# An antibody Fv against ribosomal protein bS16

The target was bS16, a protein of the small ribosomal subunit, from Lactobacillaceae. Its site spanned several strands, their neighbouring loops and one helix, mixing charged side chains with exposed aromatic ones.

Target sequence: MAVKIRLKRMGAKKRPFYRVVIADSRSPRDGRFIETVGTYNPISQPAEIKLDEEKILSWLGNGAQPSDTVRNLLSNAGILAKYNESKSGKKPAKKATTKEASAKKPTDKNTVAEIKAYLDAQGTAYTSSAKKADLLALV

Starting Fv: VH: QITLKESGPTLVKPTQTLTLTCTVSGFSLTDYGVHWIRQPPGKALEWLGVISVFGITSYNAAFMSRLTITKDNSKNQVVLTMNNMDPVDTATYYCAREDVYTSALAYWGQGTLVTVSS VL: DIQMTQSPSSLSASVGDRVTITCKASQDIYPLLAWYQQKPGKAPKLLIYDATNRYTGVPDRFSGSGYGTDFTFTISSLQPEDIATYFCQQDFITPWTFGQGTKLEIK

Structure prediction before any mutation:
């Protein structure tokens, strides 16, 4: 609540570069920060991202709230997944948790949801809008 | 007023362990990390490491096998421990804190000269 | 580790002169560079952060420029109290590293 993880734009030049910083939520966007936990260069190819995972996990555990952009960076780096796993005290529910229904090879008698559960359990990718016939072709 | 002050021995024999204490005032160690930097006589500054708000440490790899940084938030103290001292470790040792707007080191202790000599 | 190379290693100038010191990083450090002044027996004093920003209370005659690998520190009109050694420092990648310094003397 009182602390955020956000981007601070650096330099006077028209070339975006950011520190990923811990700041009091009441601080202005360009204002004071507590410490730096990473850097982000969005214009390099690929985008250059450096994140101090250990510091970030500690701040998340102490209630720091990432901005939307930082949340995306942390998600893509796997840091949010690691944090959520540690917070729950349990293994995250496997998204392949539809275990029994997905163990049997589906047929056209199965629902779209059942076929998607099977494909999830197999690790097979499909589009969320795929039709039943398309999904069965991936079995 | 933000202050940092280094204290500890000024003379250490080779192979001994150096322990320096940085005592801080005007800010809380629950809000800011503290860095250790040293400067051999007539040479460039060398960054040794940092201890962050939650006690996460980062060390210069050149020193990390013999370097430990710890702190006691309630005593406002950050402690540098460096094992197996050698005459080349003779330097002025500083503790420092970052500015509130950048990672640049705006607040420095006065430094303490540590001589390593038989 | 990122090596910071300063030039010149020493220089002598007259009061009122424009003084320029350069710092080169061994790799791209974006604008993540600071300049410090150090007088004998004293801790470094922060002058410039993030390549171009004067720290609080630093006189206007001090300025910095650069981005990437090549950085410049300038004293627009040298004053007697500016006798010191000046260092650049990168804070992009740990270990943070410093230039060897430029010793500035007044003729």
């Amino acid at each position: 609540m009182a602390v955020k993880i956000r981007l601070k734009r650096m330099g006077a030049k028209k070339r975006p570069f950011y520190r990923v910083v811990i700041a009091d939520s009441r601080s202005p966007r360009d204002g004071r920060f507590i410490e730096t936990v990473g850097t982000y260069n969005p214009i390099s190819q690929p985008a250059e991202i450096k994140l101090d995972e250990e510091k970030i996990l500690s701040w998340l555990g102490n209630g720091a709230q990432p901005s939307d952009t930082v949340r995306n960076l942390l998600s893509n780096a796997g840091i949010l997944a690691k944090y959520n796993e540690s917070k729950s005290g349990k293994k995250p529910a496997k998204k392949a948790t539809t275990k029994e229904a997905s163990a049997k090879k589906p047929t056209d008698k199965n629902t779209v949801a059942e076929i998607k559960a099977y494909l999830d359990a197999q690790g097979t990718a499909y589009t969320s809008s795929a039709k039943k016939a398309d999904l069965l072709a991936l079995v | 007023q933000i202050t940092l002050k280094e204290s500890g021995p000024t003379l250490v024999k080779p192979t001994q362990t150096l322990t320096l204490t940085c005592t801080v005032s005007g800010f809380s160690l629950t809000d800011y990390g503290v860095h250790w930097i040293r400067q051999p006589p007539g040479k460039a500054l060398e960054w040794l490491g940092v201890i962050s708000v939650f006690g996460i440490t980062s060390y210069n790899a050149a020193f990390m096998s013999r370097l430990t940084i710890t702190k006691d938030n309630s005593k406002n103290q950050v402690v540098l421990t460096m094992n197996n001292m050698d005459p080349v470790d003779t330097a002025t040792y500083y503790c420092a804190r970052e500015d509130v707007y950048t990672s640049a080191l705006a607040y420095w202790g006065q430094g303490t000269l540590v001589t390593v000599s038989s | 580790d990122i090596q910071m190379t300063q030039s010149p290693s020493s220089l002598s100038a007259s009061v009122g002169d424009r003084v320029t010191i350069t710092c080169k990083a061994s790799q791209d450090i974006y604008p993540l560079l600071a300049w410090y002044q150090q007088k004998p027996g004293k801790a470094p004093k922060l002058l410039i952060y993030d390549a171009t920003n004067r720290y609080t209370g630093v006189p206007d005659r001090f300025s910095g420029s650069g981005y990437g690998t090549d950085f410049t520190f300038t004293i627009s009109s040298l004053q007697p109290e500016d006798i010191a050694t000046y260092f650049c420092q990168q804070d992009f990648i740990t270990p943070w590293t410093f230039g060897q310094g430029t010793k500035l003397e007044i003729k």

All structures and binding outcomes here were predicted by modelling, not measured. Residues are numbered sequentially along each chain, not by an antibody scheme. Each candidate was made from the running best and compared with it.

## 1. Light-chain I93Y

The light-chain I93Y candidate was predicted to bind far more loosely than the starting design and was set aside. The isoleucine, in CDR-L3, had rested against target K50, whose long hydrocarbon stem suits an aliphatic partner. Tyrosine yielded no reliable model of the complex, perhaps because its ring needed too much room.

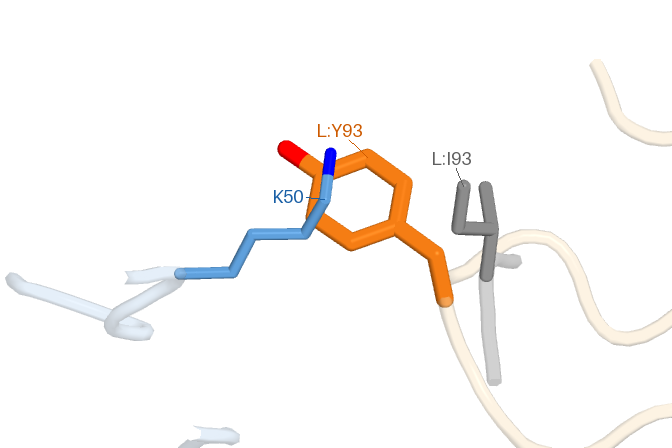
Light-chain I93Y beside target K50, with the old side chain gray, the new one orange and the target residue blue. Each close-up shows one of several predicted models, with close polar atoms joined by dashes; the text follows the consensus of the predictions, so the two can differ.

## 2. Heavy-chain I56V and light-chain Y30T

After heavy-chain I56V and light-chain Y30T, the predicted hold was far looser, and neither change was kept. Heavy-chain I56, in CDR-H2, had touched target E54. Light-chain Y30, in CDR-L1, had lain against target F17, N41 and E48, hydrogen-bonding to N41 and E48. Both replacements shortened the binder's reach, but the complex could not be modelled confidently and their effects could not be separated.

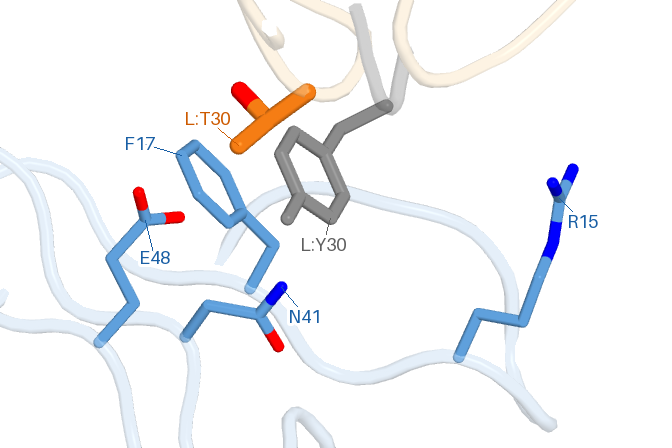
Light-chain Y30T with target R15, F17, N41 and E48.

## 3. Heavy-chain F54L

As for heavy-chain F54L, the binder ended up with better predicted binding and became the running best. Leucine, in CDR-H2, met the same target helix residues as phenylalanine: S58, W59 and N62. A smaller, branched hydrophobe may have settled there more comfortably, although the unchanged contacts did not explain the gain.

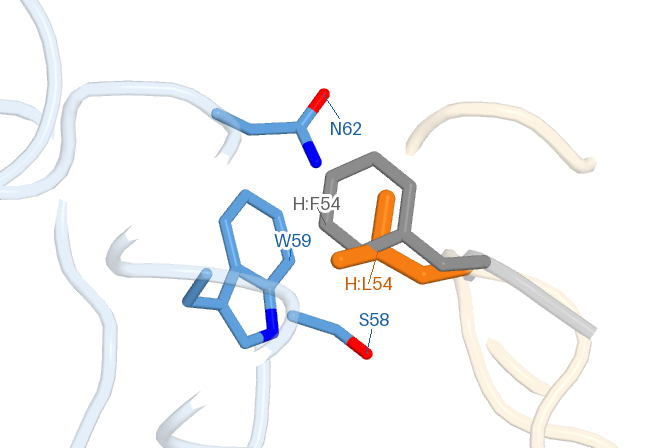
Heavy-chain F54L with target S58, W59 and N62, the old binder overlaid on the new pose.

## 4. Heavy-chain I56L and light-chain Y30T

The candidate with heavy-chain I56L and light-chain Y30T was computed to bind far more loosely than the running best and was dropped. Heavy-chain I56 had leaned on target E54 and K55, while light-chain Y30 had engaged target F17, N41 and E48. No dependable pose emerged. Shared with candidate 2, the loss of the tyrosine ring was a plausible cause, but it was never tested alone.

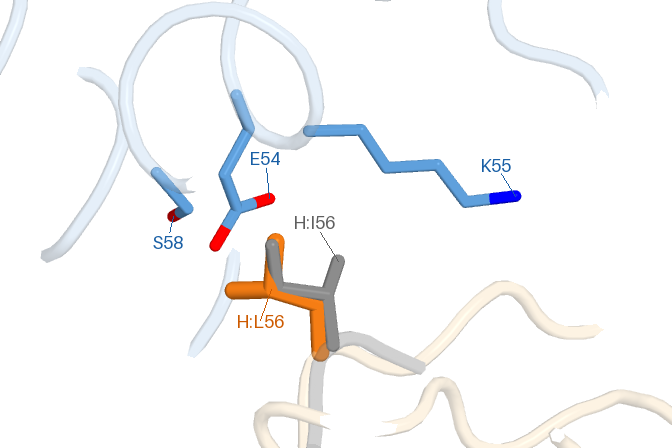
Heavy-chain I56L with target E54, K55 and S58, the variant overlaid on the earlier pose.

## 5. Light-chain D50F

After light-chain D50F, the binder was expected to hold the target far more loosely, so aspartate stayed. This CDR-L2 residue had contacted target M10 and formed a salt bridge with target R19. Phenylalanine left the binder's placement uncertain. Its ring might suit methionine, but it could not balance the arginine's charge, which probably mattered more.

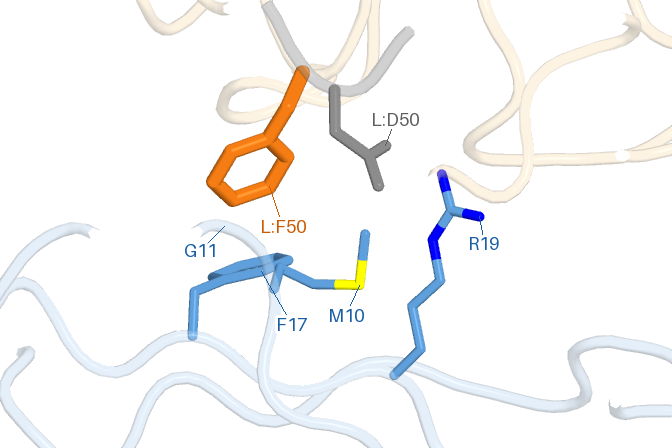
Light-chain D50F with target M10, G11, F17 and R19.

## 6. Heavy-chain S58K

With heavy-chain S58K, predicted binding ended up better, and the change was carried forward. The CDR-H2 serine had made no lasting contact, whereas lysine formed salt bridges with target D52 and E54. Its length and positive charge apparently suited this acidic patch. Elsewhere, heavy-chain S103 regained a hydrogen bond to target T36.

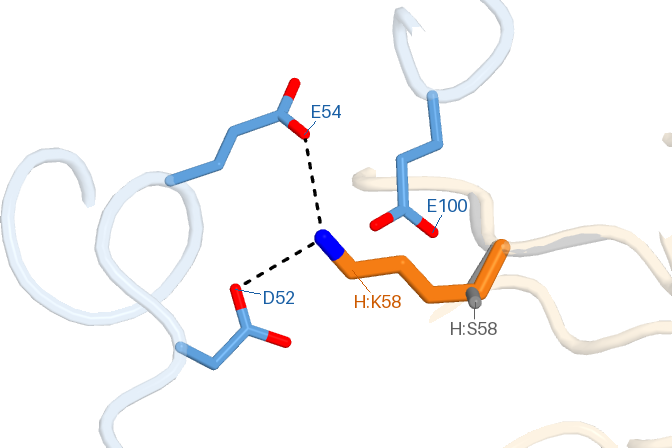
Heavy-chain S58K with target D52, E54 and E100, the old binder overlaid on the new pose.

## 7. Heavy-chain G55E and K58H

The pairing of heavy-chain G55E and K58H was predicted to bind far more loosely and was discarded. Histidine, shorter and usually neutral, replaced the lysine's salt bridges with a hydrogen bond to target D52. Neither glycine nor glutamate at heavy-chain position 55 engaged the target steadily. Lost charge pairing, reduced loop flexibility or both could have been responsible.

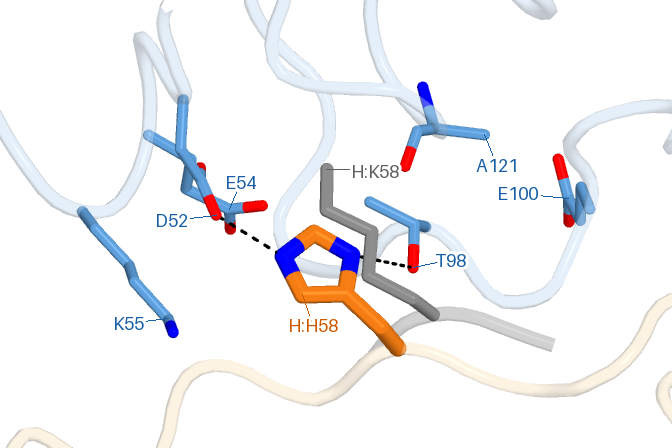
Heavy-chain K58H with target residues including D52, E54 and K55.

## 8. Heavy-chain V100Y

After heavy-chain V100Y, the modelled hold was far looser, and valine remained. Tyrosine, in CDR-H3, still lay against target R32, but the backbone hydrogen bond to target F33 vanished. Heavy-chain Y101 also lost its packing against target R32, and heavy-chain S103 its hydrogen bond to target R19. The bulky ring probably disturbed the loop, outweighing a new contact between heavy-chain V53 and target I34.

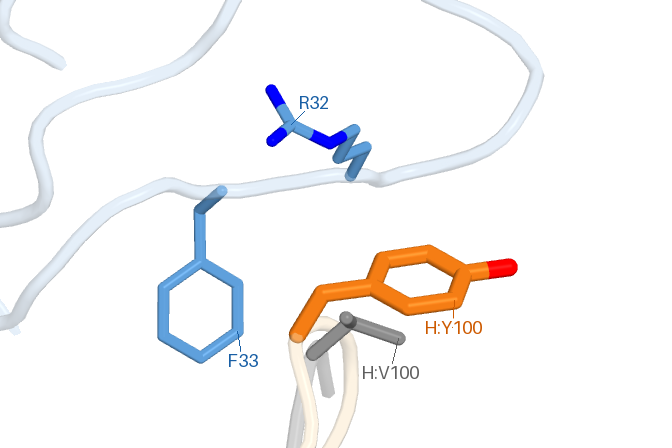
Heavy-chain V100Y with target R32 and F33.

## 9. Heavy-chain T57N

As for heavy-chain T57N, the binder was predicted to bind about as well as before, and the running best stood. Neither residue made persistent contact with the target, so this CDR-H2 position seemed indifferent to an exchange of small polar side chains.

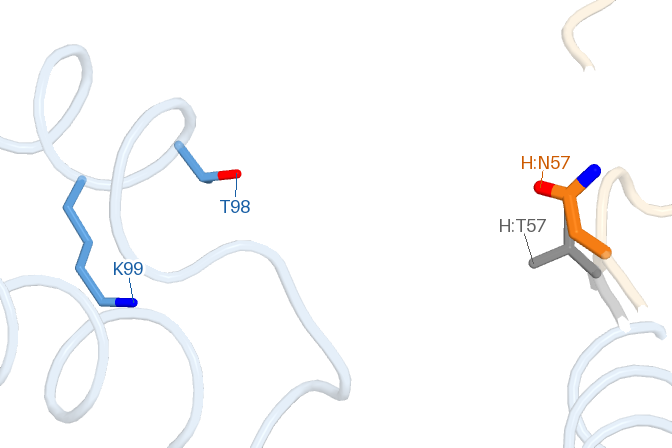
Heavy-chain T57N with target T98 and K99.

## 10. Heavy-chain V100L

The heavy-chain V100L candidate was computed to bind more loosely than the running best and was not kept. Leucine preserved both the packing against target R32 and the backbone hydrogen bond with target F33, so the contacts did not explain the decline. Together with tyrosine's larger penalty, it suggested a preference for compact, β-branched valine.

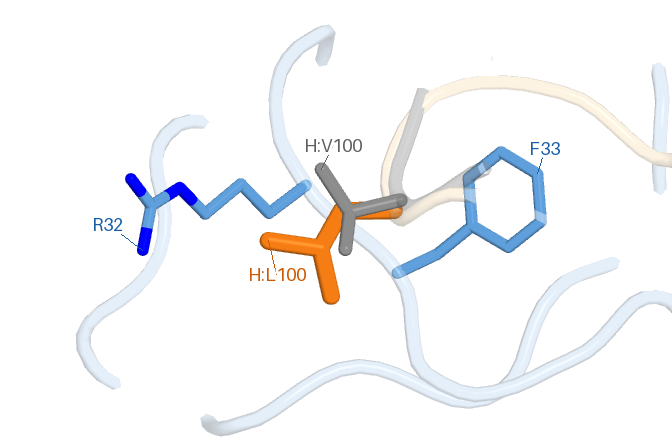
Heavy-chain V100L with target R32 and F33.

## 11. Heavy-chain T102S

After heavy-chain T102S, the binder was predicted to hold on more tightly and became the running best. Threonine and serine alike only grazed target R19 and F33. Removing a methyl group may have let CDR-H3 settle, but the contacts offered no clear reason.

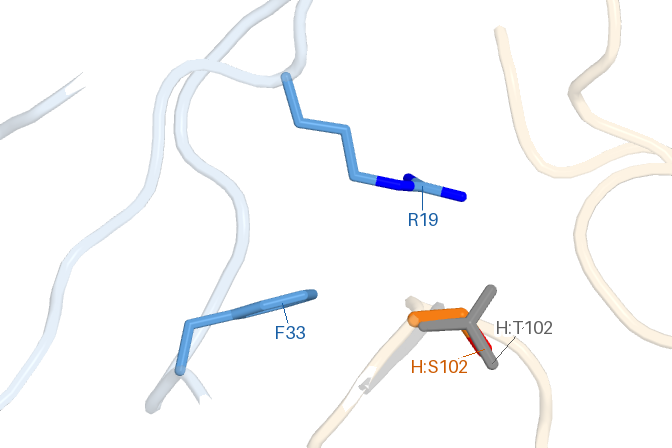
Heavy-chain T102S with target R19 and F33.

## 12. Heavy-chain D31G and G33S

With heavy-chain D31G and G33S, computed binding ended up better, and both CDR-H1 changes were carried forward. Heavy-chain position 31 merely brushed target I34 before and after. The new serine hydrogen-bonded to target E35, where glycine had made no steady contact, and heavy-chain V53 gained packing against target I34. A hydroxyl is a natural donor for a carboxylate, but neither change could be credited alone.

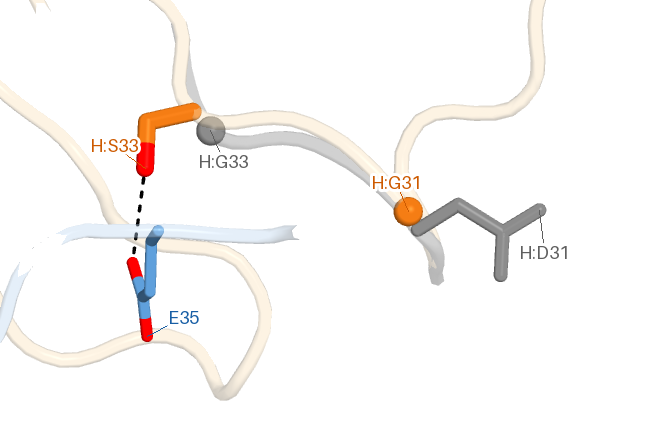
Heavy-chain D31G and G33S with target E35.

## 13. Heavy-chain Y101E and S103E

The candidate with heavy-chain Y101E and S103E was predicted to bind far more loosely and was set aside. The tyrosine had lain against target G31 and R32 and made a backbone hydrogen bond to target K8, while the serine had hydrogen-bonded to target R19 and T36. Although glutamates complemented these basic surroundings in charge, no trustworthy pose resulted. Lost aromatic packing or crowding at the serine's position might have contributed.

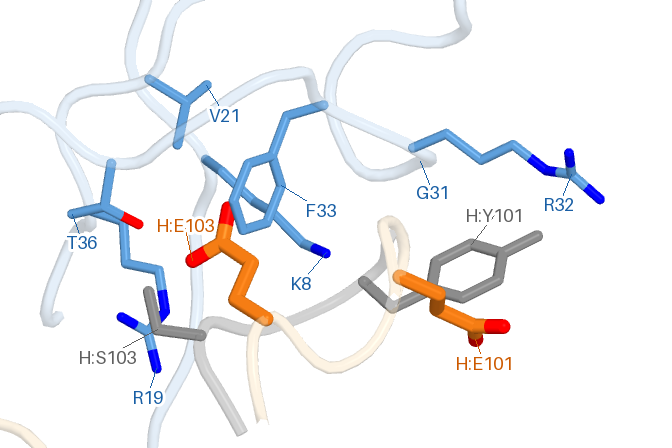
Heavy-chain Y101E and S103E with target residues including K8, R19, R32 and T36, the variant overlaid on the earlier pose.

## 14. Light-chain T94Y

After light-chain T94Y, the predicted hold was about as tight as that of the running best, which stayed unchanged. The CDR-L3 threonine had had no regular target partner, and tyrosine only skimmed target K55, apparently too lightly to matter.

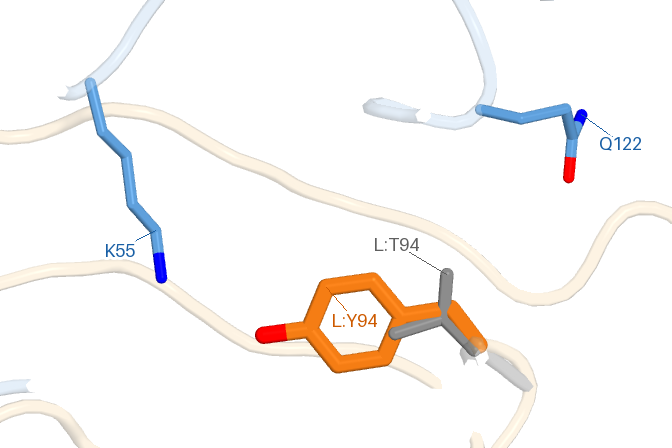
Light-chain T94Y with target K55 and Q122, the old binder overlaid on the new pose.

## 15. Heavy-chain Y32F

As for heavy-chain Y32F, modelled binding ended up about the same, and tyrosine was retained. Neither ring at this CDR-H1 position engaged the target consistently, suggesting that the hydroxyl contributed little to recognition.

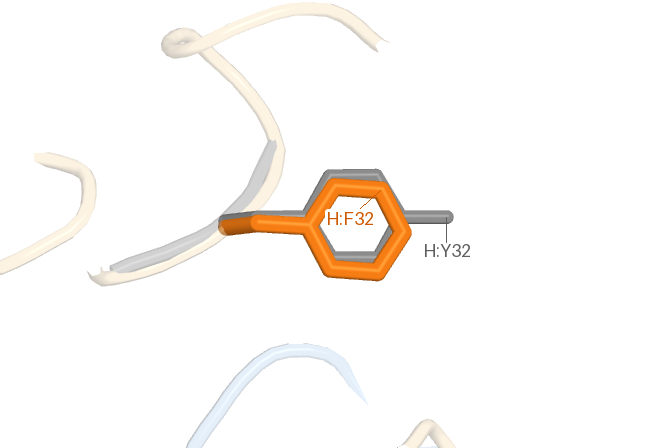
Heavy-chain Y32F, with no target residue close enough to be drawn.

## 16. Heavy-chain V53W

The heavy-chain V53W candidate was expected to bind far more loosely than the running best and was dropped. Valine, in CDR-H2, had nestled among target I34, E35 and W59. With tryptophan the binder could not be placed reliably, plausibly because the indole overfilled that space.

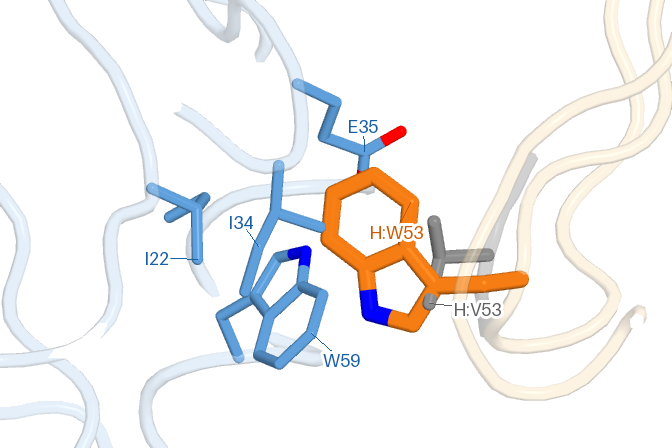
Heavy-chain V53W with target I22, I34, E35 and W59, the variant overlaid on the earlier pose.

## 17. Heavy-chain S103D

After heavy-chain S103D, the binder was predicted to hold on about as tightly as before, so serine stayed. Aspartate kept the hydrogen bond to target T36 and exchanged the one to target R19 for packing and a salt bridge. The cost of stripping water from a carboxylate may have cancelled the benefit.

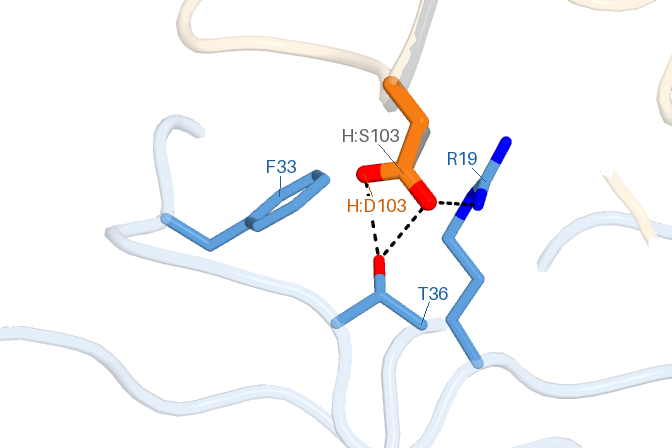
Heavy-chain S103D with target R19, F33 and T36.

## The final design and the target's preferences

Candidate 12 was the best overall, carrying heavy-chain D31G, G33S, F54L, S58K and T102S with the starting light chain. Its interface was modelled with confidence, and it was predicted to bind far better than the start.

Final Fv: VH: QITLKESGPTLVKPTQTLTLTCTVSGFSLTGYSVHWIRQPPGKALEWLGVISVLGITKYNAAFMSRLTITKDNSKNQVVLTMNNMDPVDTATYYCAREDVYSSALAYWGQGTLVTVSS VL: DIQMTQSPSSLSASVGDRVTITCKASQDIYPLLAWYQQKPGKAPKLLIYDATNRYTGVPDRFSGSGYGTDFTFTISSLQPEDIATYFCQQDFITPWTFGQGTKLEIK

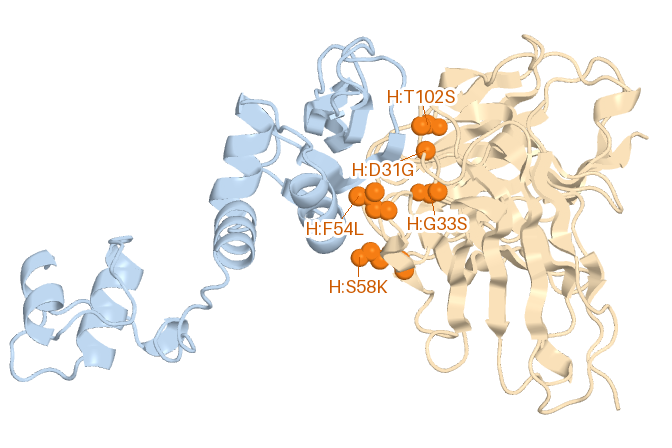
The final complex, with the target pale blue, the binder pale orange and side chains that differ from the start as orange spheres.

Around the target helix, the predictions favored moderately sized aliphatic side chains at heavy-chain V53, L54 and I56, with a long cation, heavy-chain K58, reaching target D52 and E54. They also favored heavy-chain S33 as a donor to target E35, though it was tested only alongside heavy-chain G31.

Around target R19 and R32, they favored a compact heavy-chain V100, with its backbone bonded to target F33, and a small heavy-chain S102. Heavy-chain position 103 accepted a short polar residue, either serine or aspartate, while light-chain D50 and the untested D91 supplied negative charge. Aromatic heavy-chain Y101 and light-chain Y30 appeared worth keeping, although each was changed only in combination, and light-chain I93 suited target K50.

The predictions argued against large rings at heavy-chain positions 53 and 100 or light-chain positions 50 and 93, and against giving up established salt bridges. On the whole, they favored close fit and well-placed charge over added bulk.